# A minibinder against a Spirochaeta thermophila tetraphosphatase

The target is the symmetrical bis(5'-nucleosyl)-tetraphosphatase of Spirochaeta thermophila.

Target sequence: MREVHGGLKRLVGPARYRHSLRVATLCREIARREGVSIVSAHVAGLSHDLARDLPRDVLVAFVPCLEDVGKHEVEHPVLLHGAVAAHLLAHVYGLPIPEILEAVRHHTLGAPGLGPLGQILFCADYLEPQRTHISREEAGRILSLPLPDMVCAVVEHMERSGFPVHPVTMEMYRALREERVNAHV

Starting binder: SEFEEFKSILAGYDEDDDEFWERLDSFVKRLLISVKKRAFSYDKKVRKKHGSPALDDFFKEYLLSDEFEDFFFKYFFKDDDDFLKDLKN

Computed backbone of the complex, before any changes:
Amino acid sequence: MREVHGGLKRLVGPARYRHSLRVATLCREIARREGVSIVSAHVAGLSHDLARDLPRDVLVAFVPCLEDVGKHEVEHPVLLHGAVAAHLLAHVYGLPIPEILEAVRHHTLGAPGLGPLGQILFCADYLEPQRTHISREEAGRILSLPLPDMVCAVVEHMERSGFPVHPVTMEMYRALREERVNAHV
Amino acid sequence: SEFEEFKSILAGYDEDDDEFWERLDSFVKRLLISVKKRAFSYDKKVRKKHGSPALDDFFKEYLLSDEFEDFFFKYFFKDDDDFLKDLKN
Repeated sequence: MREVHGGLKRLVGPARYRHSLRVATLCREIARREGVSIVSAHVAGLSHDLARDLPRDVLVAFVPCLEDVGKHEVEHPVLLHGAVAAHLLAHVYGLPIPEILEAVRHHTLGAPGLGPLGQILFCADYLEPQRTHISREEAGRILSLPLPDMVCAVVEHMERSGFPVHPVTMEMYRALREERVNAHV
Repeated sequence: SEFEEFKSILAGYDEDDDEFWERLDSFVKRLLISVKKRAFSYDKKVRKKHGSPALDDFFKEYLLSDEFEDFFFKYFFKDDDDFLKDLKN
């Protein structure tokens, strides 16, 4: 794999691009097993961080163009990068595909009612092979789980590792736990 | 839509089929032209509604730059032979 594409001017740095490739690869692996579109998984994974390295003042400048921006995102502008990426995908890249936009929009914190592609991307971003916040053995165990359980295991790992888990993420977690209990009745 | 055309082309993936590669190359070139047109249209719409120095710099330095074409092409296609092989399986 080449480190840096000639002509790139730091929209997405080499490390961020390589991360996005690893996430896209993992998204495709999970999607194949879960019966989700491989093409959608690739696009969502590869594009999720396209706005990640934008300066804070640029991210904030997008707010008037965005829908459904939460107070927590305005207060912590780095959290806007998913919304900005989804906006650019829809309006510039010609990809107004609802499941892709939802997955990219909510990839950092998740959301209650997040669809399968969004769940895949949320997990893959946390579990991709170069992440150091989780051992390869534990990542492998979590990756062996079906989707609702995989999301829950990721959130539980965040808690065990001492990461502050955002209330939105916890709302998603609780909703998925409730769905799993009801599906077994 | 451009995404549905993309999926239709990829459904015919065959690494030994020159026509597959010609269709994919032609599609990617057309998509890039369409993306550039949408970038210019978006810039005009945003400047009219939400003018901001930070957003203007983003458009000039990234979205409307000459390097955007290379970034777009690489971003979706260039360094991921594994993606295409995954479609086969």

Every structure here is a computed model, and every statement about binding is a prediction drawn from the modelled interface, not a measurement.

## The central helices and their neighbours

The first variant, F72W, is predicted to be strongly deleterious. Phe72, in binder helix 4, has no stable contact with the target, yet with tryptophan there the binder cannot be placed reliably. The larger ring may disturb the binder's own packing, but the contacts offer no explanation. The starting sequence remains the working design.

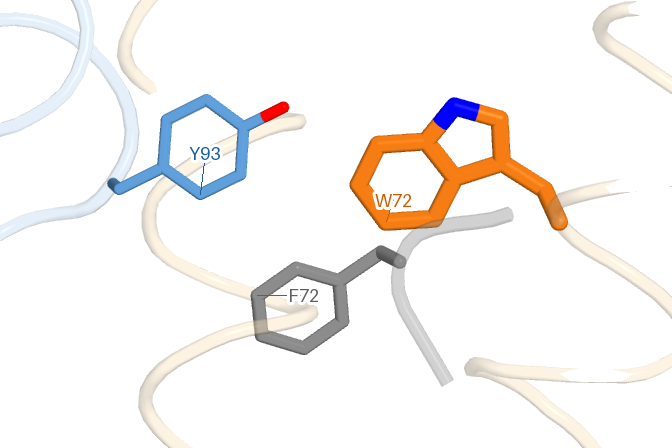
F72W overlaid on the earlier pose near target Tyr93, with the old side chain gray, the new one orange and target residues blue. Only one of the repeated predictions is pictured each time, with dashes for its possible hydrogen bonds; the text goes by what most predictions agree on, which may be fewer bonds.

With R38Y and D80N together, predicted binding is greatly reduced. Arg38, in binder helix 2, lies against target Val92 and hydrogen-bonds to its backbone, while the binder's loop residue Asp80 only grazes target Leu21, Arg28 and His42. The variant has no trustworthy pose. Arginine's lost hydrogen bond is a plausible cause, though the two mutations cannot be separated.

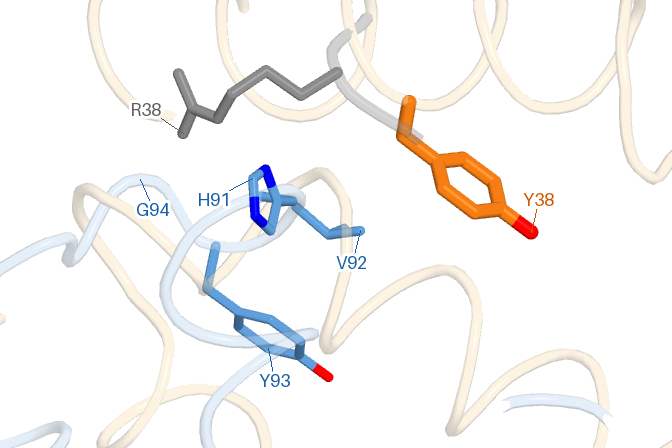
R38Y overlaid on the earlier pose, with target His91, Val92, Tyr93 and Gly94.

A54S is expected to hurt badly. Ala54, in binder helix 3, sits against target Asp57 and Val58, and with serine the model finds no dependable placement. A hydroxyl may be costly where a methyl group fits, although so large an effect is hard to explain.

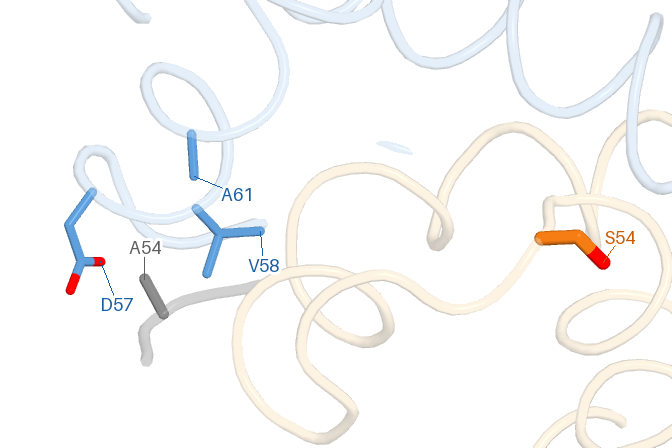
A54S overlaid on the earlier pose, with target Asp57, Val58 and Ala61.

Combining R38Q with K74A makes the modelled interaction much weaker. Besides replacing the binder's Arg38, this trims Lys74 in helix 4, which rests on target Tyr17 and makes a backbone hydrogen bond with it. Again the pose is unresolved. Both replacements of Arg38 fare poorly, but each has a companion mutation that could be responsible.

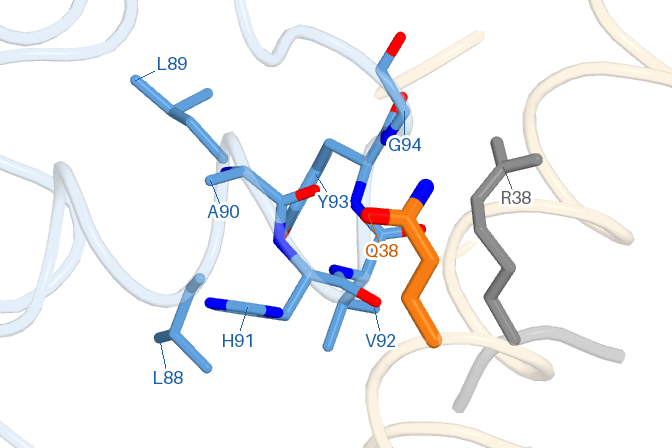
R38Q overlaid on the earlier pose, with the target segment from Leu88 to Gly94.

K74R alone is predicted to impair binding severely. Despite keeping the charge, arginine does not maintain lysine's contact with target Tyr17. The binder shifts: its Arg38 loses the hydrogen bond to target Val92, and its Phe71 and Tyr75 leave target Val12 and Ser47, respectively. The bulkier guanidinium group may fit this site poorly.

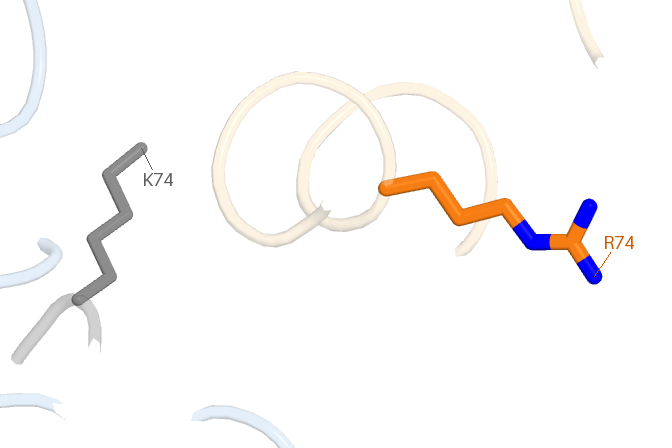
K74R, with the old binder overlaid on the new pose and no target residue near enough to draw.

## The terminal helices and helix 4

Predicted binding falls sharply with K7R and F83N. In binder helix 1, Arg7 leans on target Val39 as lysine does. In helix 5, Phe83 covers target Arg28, Val39 and His42, whereas asparagine keeps His42 and hydrogen-bonds to Arg28 but gives up Val39. The binder's Tyr75 and Leu87 gain some packing, and its Asn89 loses a backbone hydrogen bond to target Arg32. A small amide is probably a poor substitute for the ring, though K7R may contribute.

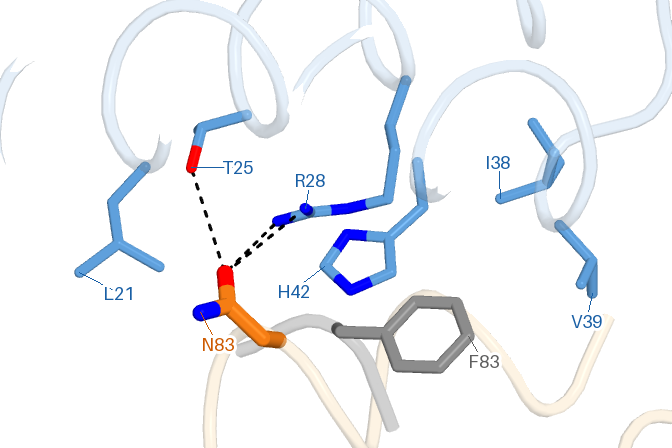
F83N, with target residues including Arg28, Val39 and His42.

The pair Y62L and F72L is predicted to be highly deleterious. Binder Tyr62, in helix 3, rests on target Leu11, while Phe72 has no lasting target contact. With both rings replaced, no reliable pose emerges. Leucine retains hydrophobicity, so shape may matter, but the responsible position is unclear.

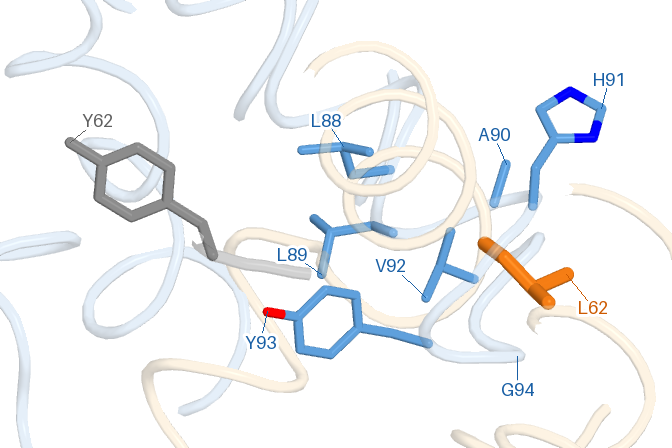
Y62L overlaid on the earlier pose, with the target segment from Leu88 to Gly94.

With K74E and N89Q, the modelled interaction gets stronger. Binder Glu74 only brushes target Tyr17, and Gln89, at the C-terminus, packs against target Arg32 in place of the backbone hydrogen bond. In helix 4, Tyr75 trades target Ser47 for Val12, and Phe76 picks up target Leu50. An acid may suit the neighbourhood of target Lys9 and Arg10 better than lysine does, but neither mutation is isolated. Both are carried into the working design.

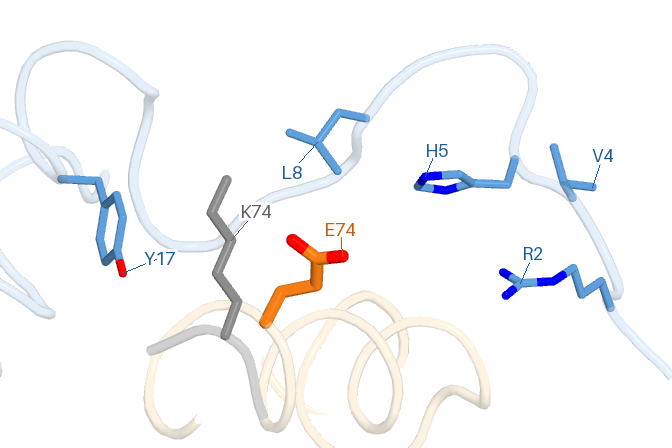
K74E, with target Arg2, Val4, His5, Leu8 and Tyr17.

F83N combined with L87E is expected to hurt substantially. The binder's Phe83 and Leu87 normally cover the patch around target Ile38, Val39 and His42. Now the binder adopts a different pose, with Asn83 just skimming target Thr132 and Glu87 finding no stable partner. Together with the earlier F83N variant, this suggests that helix 5 needs a hydrophobic face.

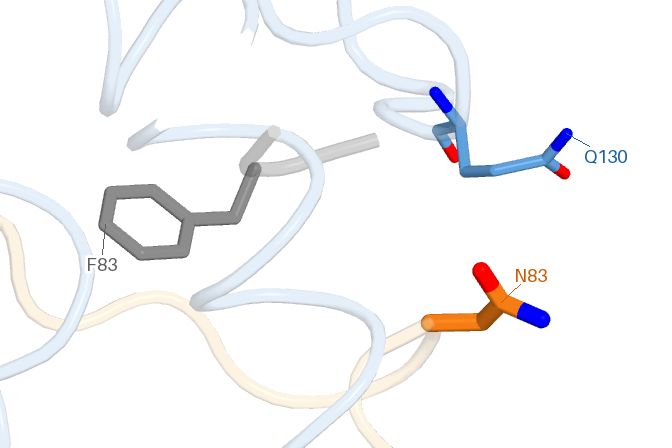
F83N, with the old binder overlaid on the new pose and target Gln130 drawn.

For K7P, predicted binding is much reduced. Proline scarcely reaches target Val39, against which lysine packs. As the pose moves, binder Phe3 loses target Ile97 and Ile100, and binder Arg38 loses its hydrogen bond to target Val92. Proline lacks the amide hydrogen a helix needs, so it probably distorts helix 1.

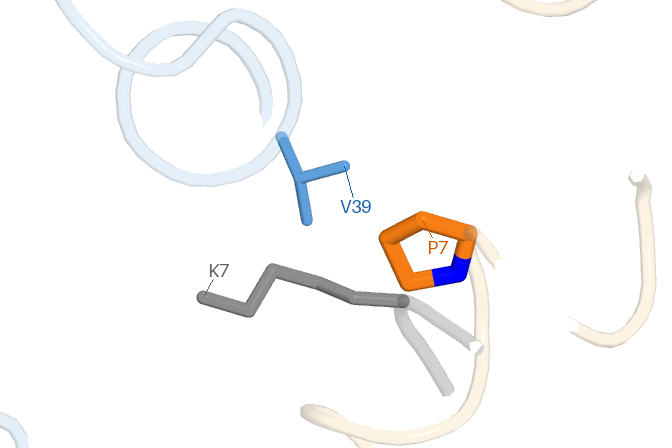
K7P, with target Val39.

## Packing along helices 1 to 3

F3L with A54G is predicted to impair binding markedly. Binder Phe3 spans target Val39, Leu95, Ile97 and Ile100, but leucine reaches only Leu95 and Ile97. Gly54 makes merely glancing contact with target Val58 and Ala61, and the binder's Leu10, Val46 and Phe71 also lose packing. Both mutations remove nonpolar surface, and glycine may loosen helix 3 as well, so either could account for the loss.

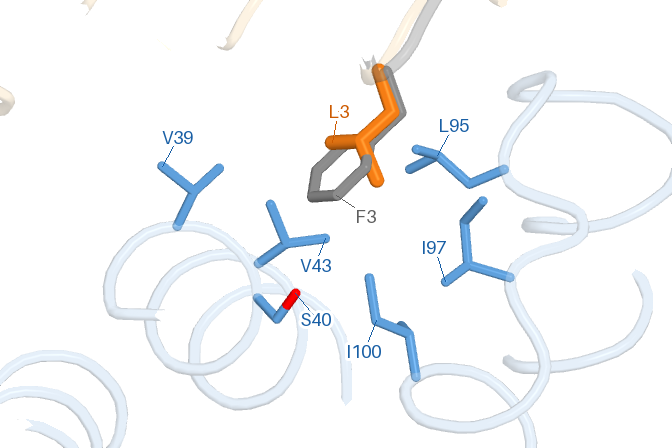
F3L, with target residues including Val39, Leu95, Ile97 and Ile100.

The modelled interaction becomes far weaker with Y42V and H50M. In binder helix 2, valine keeps tyrosine's contacts with target His91 and Val92 but neither touches nor hydrogen-bonds to target His87. In the following loop, Met50 lies on target Ala61, whereas histidine lies on Pro64. Binder Lys49 gains a hydrogen bond to the Pro64 backbone, but binder Val46 and Ala54 lose their packing. Tyrosine's reach and hydroxyl look like the more important loss, though this pair cannot prove it.

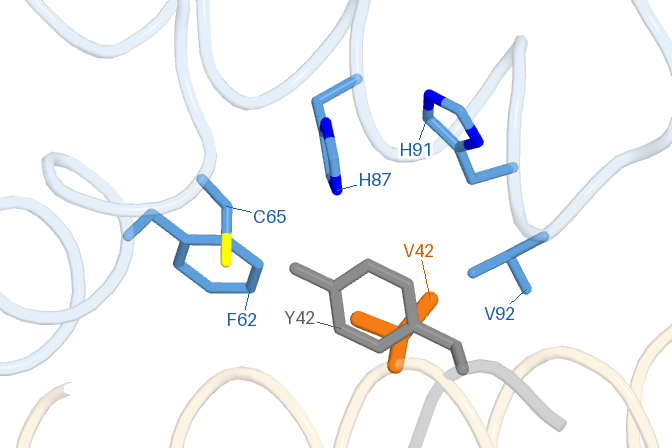
Y42V, with target Phe62, Cys65, His87, His91 and Val92.

L55A is predicted to be very deleterious. Leu55, in binder helix 3, packs against target Ala61 and Phe62, and alanine holds on to neither. The pose shifts, and the binder's Phe71, Phe83 and Leu87 come off target Leu11, Val39 and Ile38, respectively. This leucine seems to help seat the whole binder.

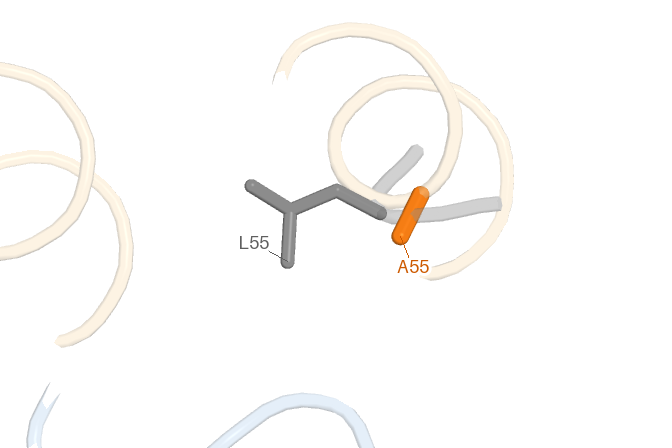
L55A, with the old binder overlaid on the new pose and no target residue near enough to draw.

## Helix 4 and the loop after helix 2

F71E together with F76P is expected to hurt. Binder Phe71 lies across target Arg10, Leu11 and Val12, and glutamate keeps only Arg10. Proline gives up Phe76's contacts with target Leu50 and Tyr93. Between them, binder Tyr75 loses target Val12, Leu50 and its hydrogen bond to the Leu46 backbone. Lost aromatic packing and a distorted helix 4 are both likely contributors.

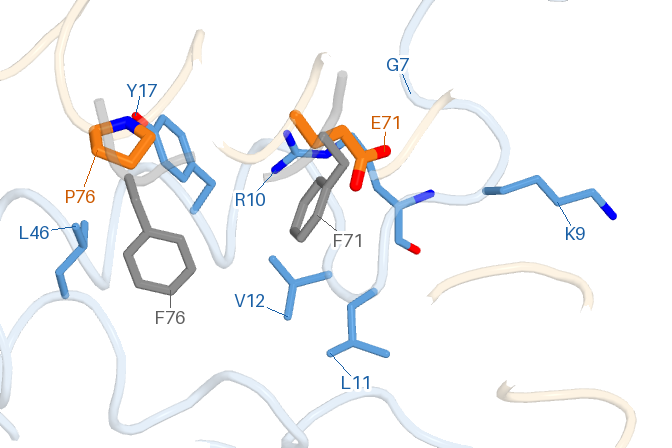
F71E and F76P, with target residues including Arg10, Leu11, Val12 and Leu46.

With E67N, predicted binding is improved. Glu67, in binder helix 4, has no persistent target contact in the working design, whereas asparagine settles against target Leu8. Binder Glu74 also gains a backbone hydrogen bond to target Tyr17. A shorter, neutral side chain may be easier to bring alongside leucine. E67N joins the working design.

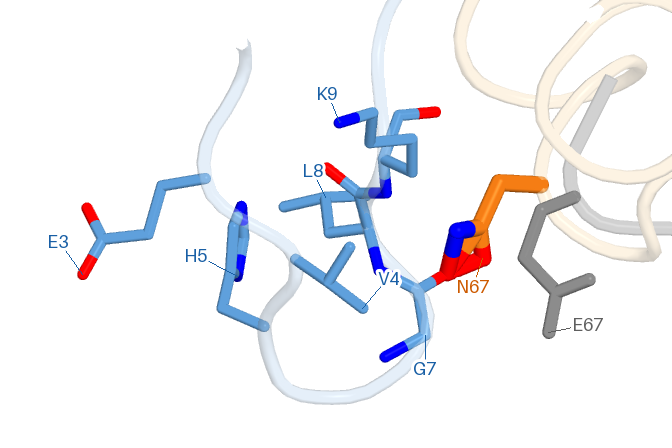
E67N, with target residues including Gly7, Leu8 and Lys9.

H50L is predicted to be neutral. Leucine preserves this binder loop's contact with target Pro64 and adds Cys65, to no clear benefit. The position apparently does not require an imidazole, and the working design keeps histidine.

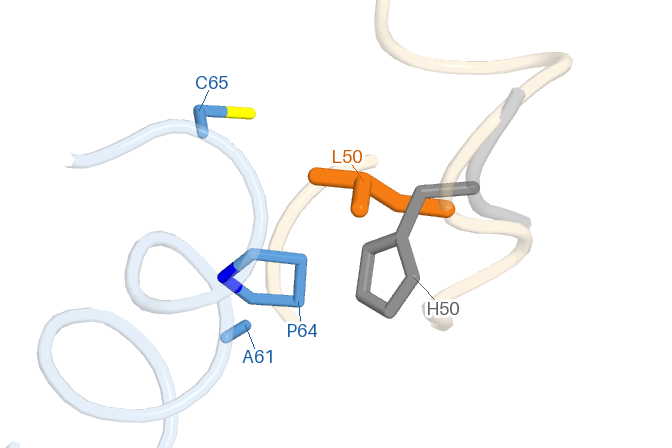
H50L, with target Ala61, Pro64 and Cys65.

E74R with F76L is predicted to impair binding. In the working design, binder Glu74 forms a salt bridge with target Arg10, and arginine instead sets two positive charges side by side. Leu76 contacts target Val43 rather than Tyr93. Hydrogen bonds also disappear, from binder Tyr75 to target Ser20 and Leu46, and from binder Asp79 to target Tyr17. Repulsion is a likely factor, consistent with arginine's earlier showing at position 74, but F76L may share the blame.

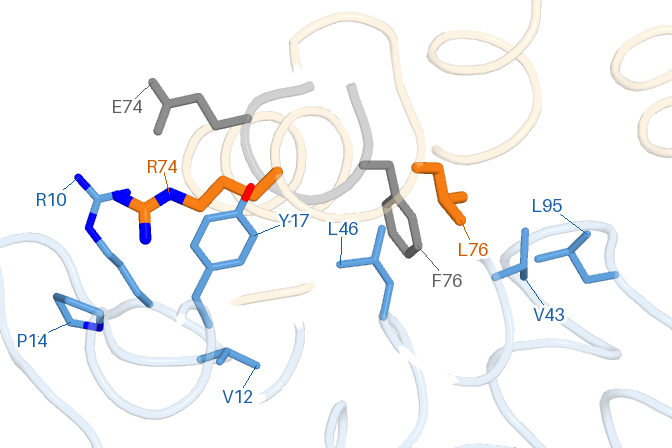
F76L and E74R, with target residues including Arg10, Tyr17, Val43 and Leu46.

## What the target wants

The best design carries E67N, K74E and N89Q. Its predicted binding is much improved over the start, and its interface is modelled with confidence.

Final binder: SEFEEFKSILAGYDEDDDEFWERLDSFVKRLLISVKKRAFSYDKKVRKKHGSPALDDFFKEYLLSDNFEDFFFEYFFKDDDDFLKDLKQ

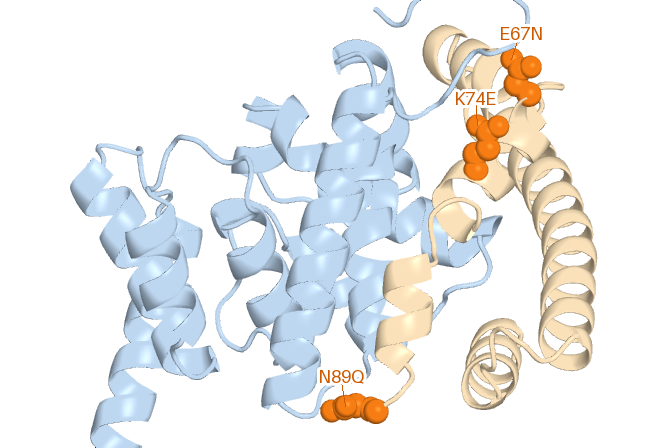
The whole final complex, with the target pale blue, the binder pale orange and side chains that differ from the start as orange spheres.

The predictions favor broad hydrophobic coverage. Binder Phe3, Phe83 and Leu87 surround target Ile38 and Val39, while binder Leu55 and Phe58 meet target Phe62, with a small Ala54 alongside. Binder Tyr62, Phe71 and Tyr75 cover the stretch around target Leu11 and Val12, and binder Phe72 and Phe76 rest on target Tyr93. Among these, Ala54, Leu55 and Phe72 have support from single mutations; the others rest on paired mutations or contacts alone.

For polar contacts, the models favor binder Arg38 at the target Val92 backbone, Tyr42 at target His87, and Tyr75 at target Ser20 and the Leu46 backbone. Acids at binder positions 61, 74 and 86 complement target Lys9, Arg10 and Arg28, and a neutral amide at 67 suits target Leu8. Binder position 50 accepts histidine or leucine. The predictions argue against proline in the contacting helices, arginine at 74, tryptophan at 72, serine at 54, and smaller or polar replacements for the large hydrophobic side chains.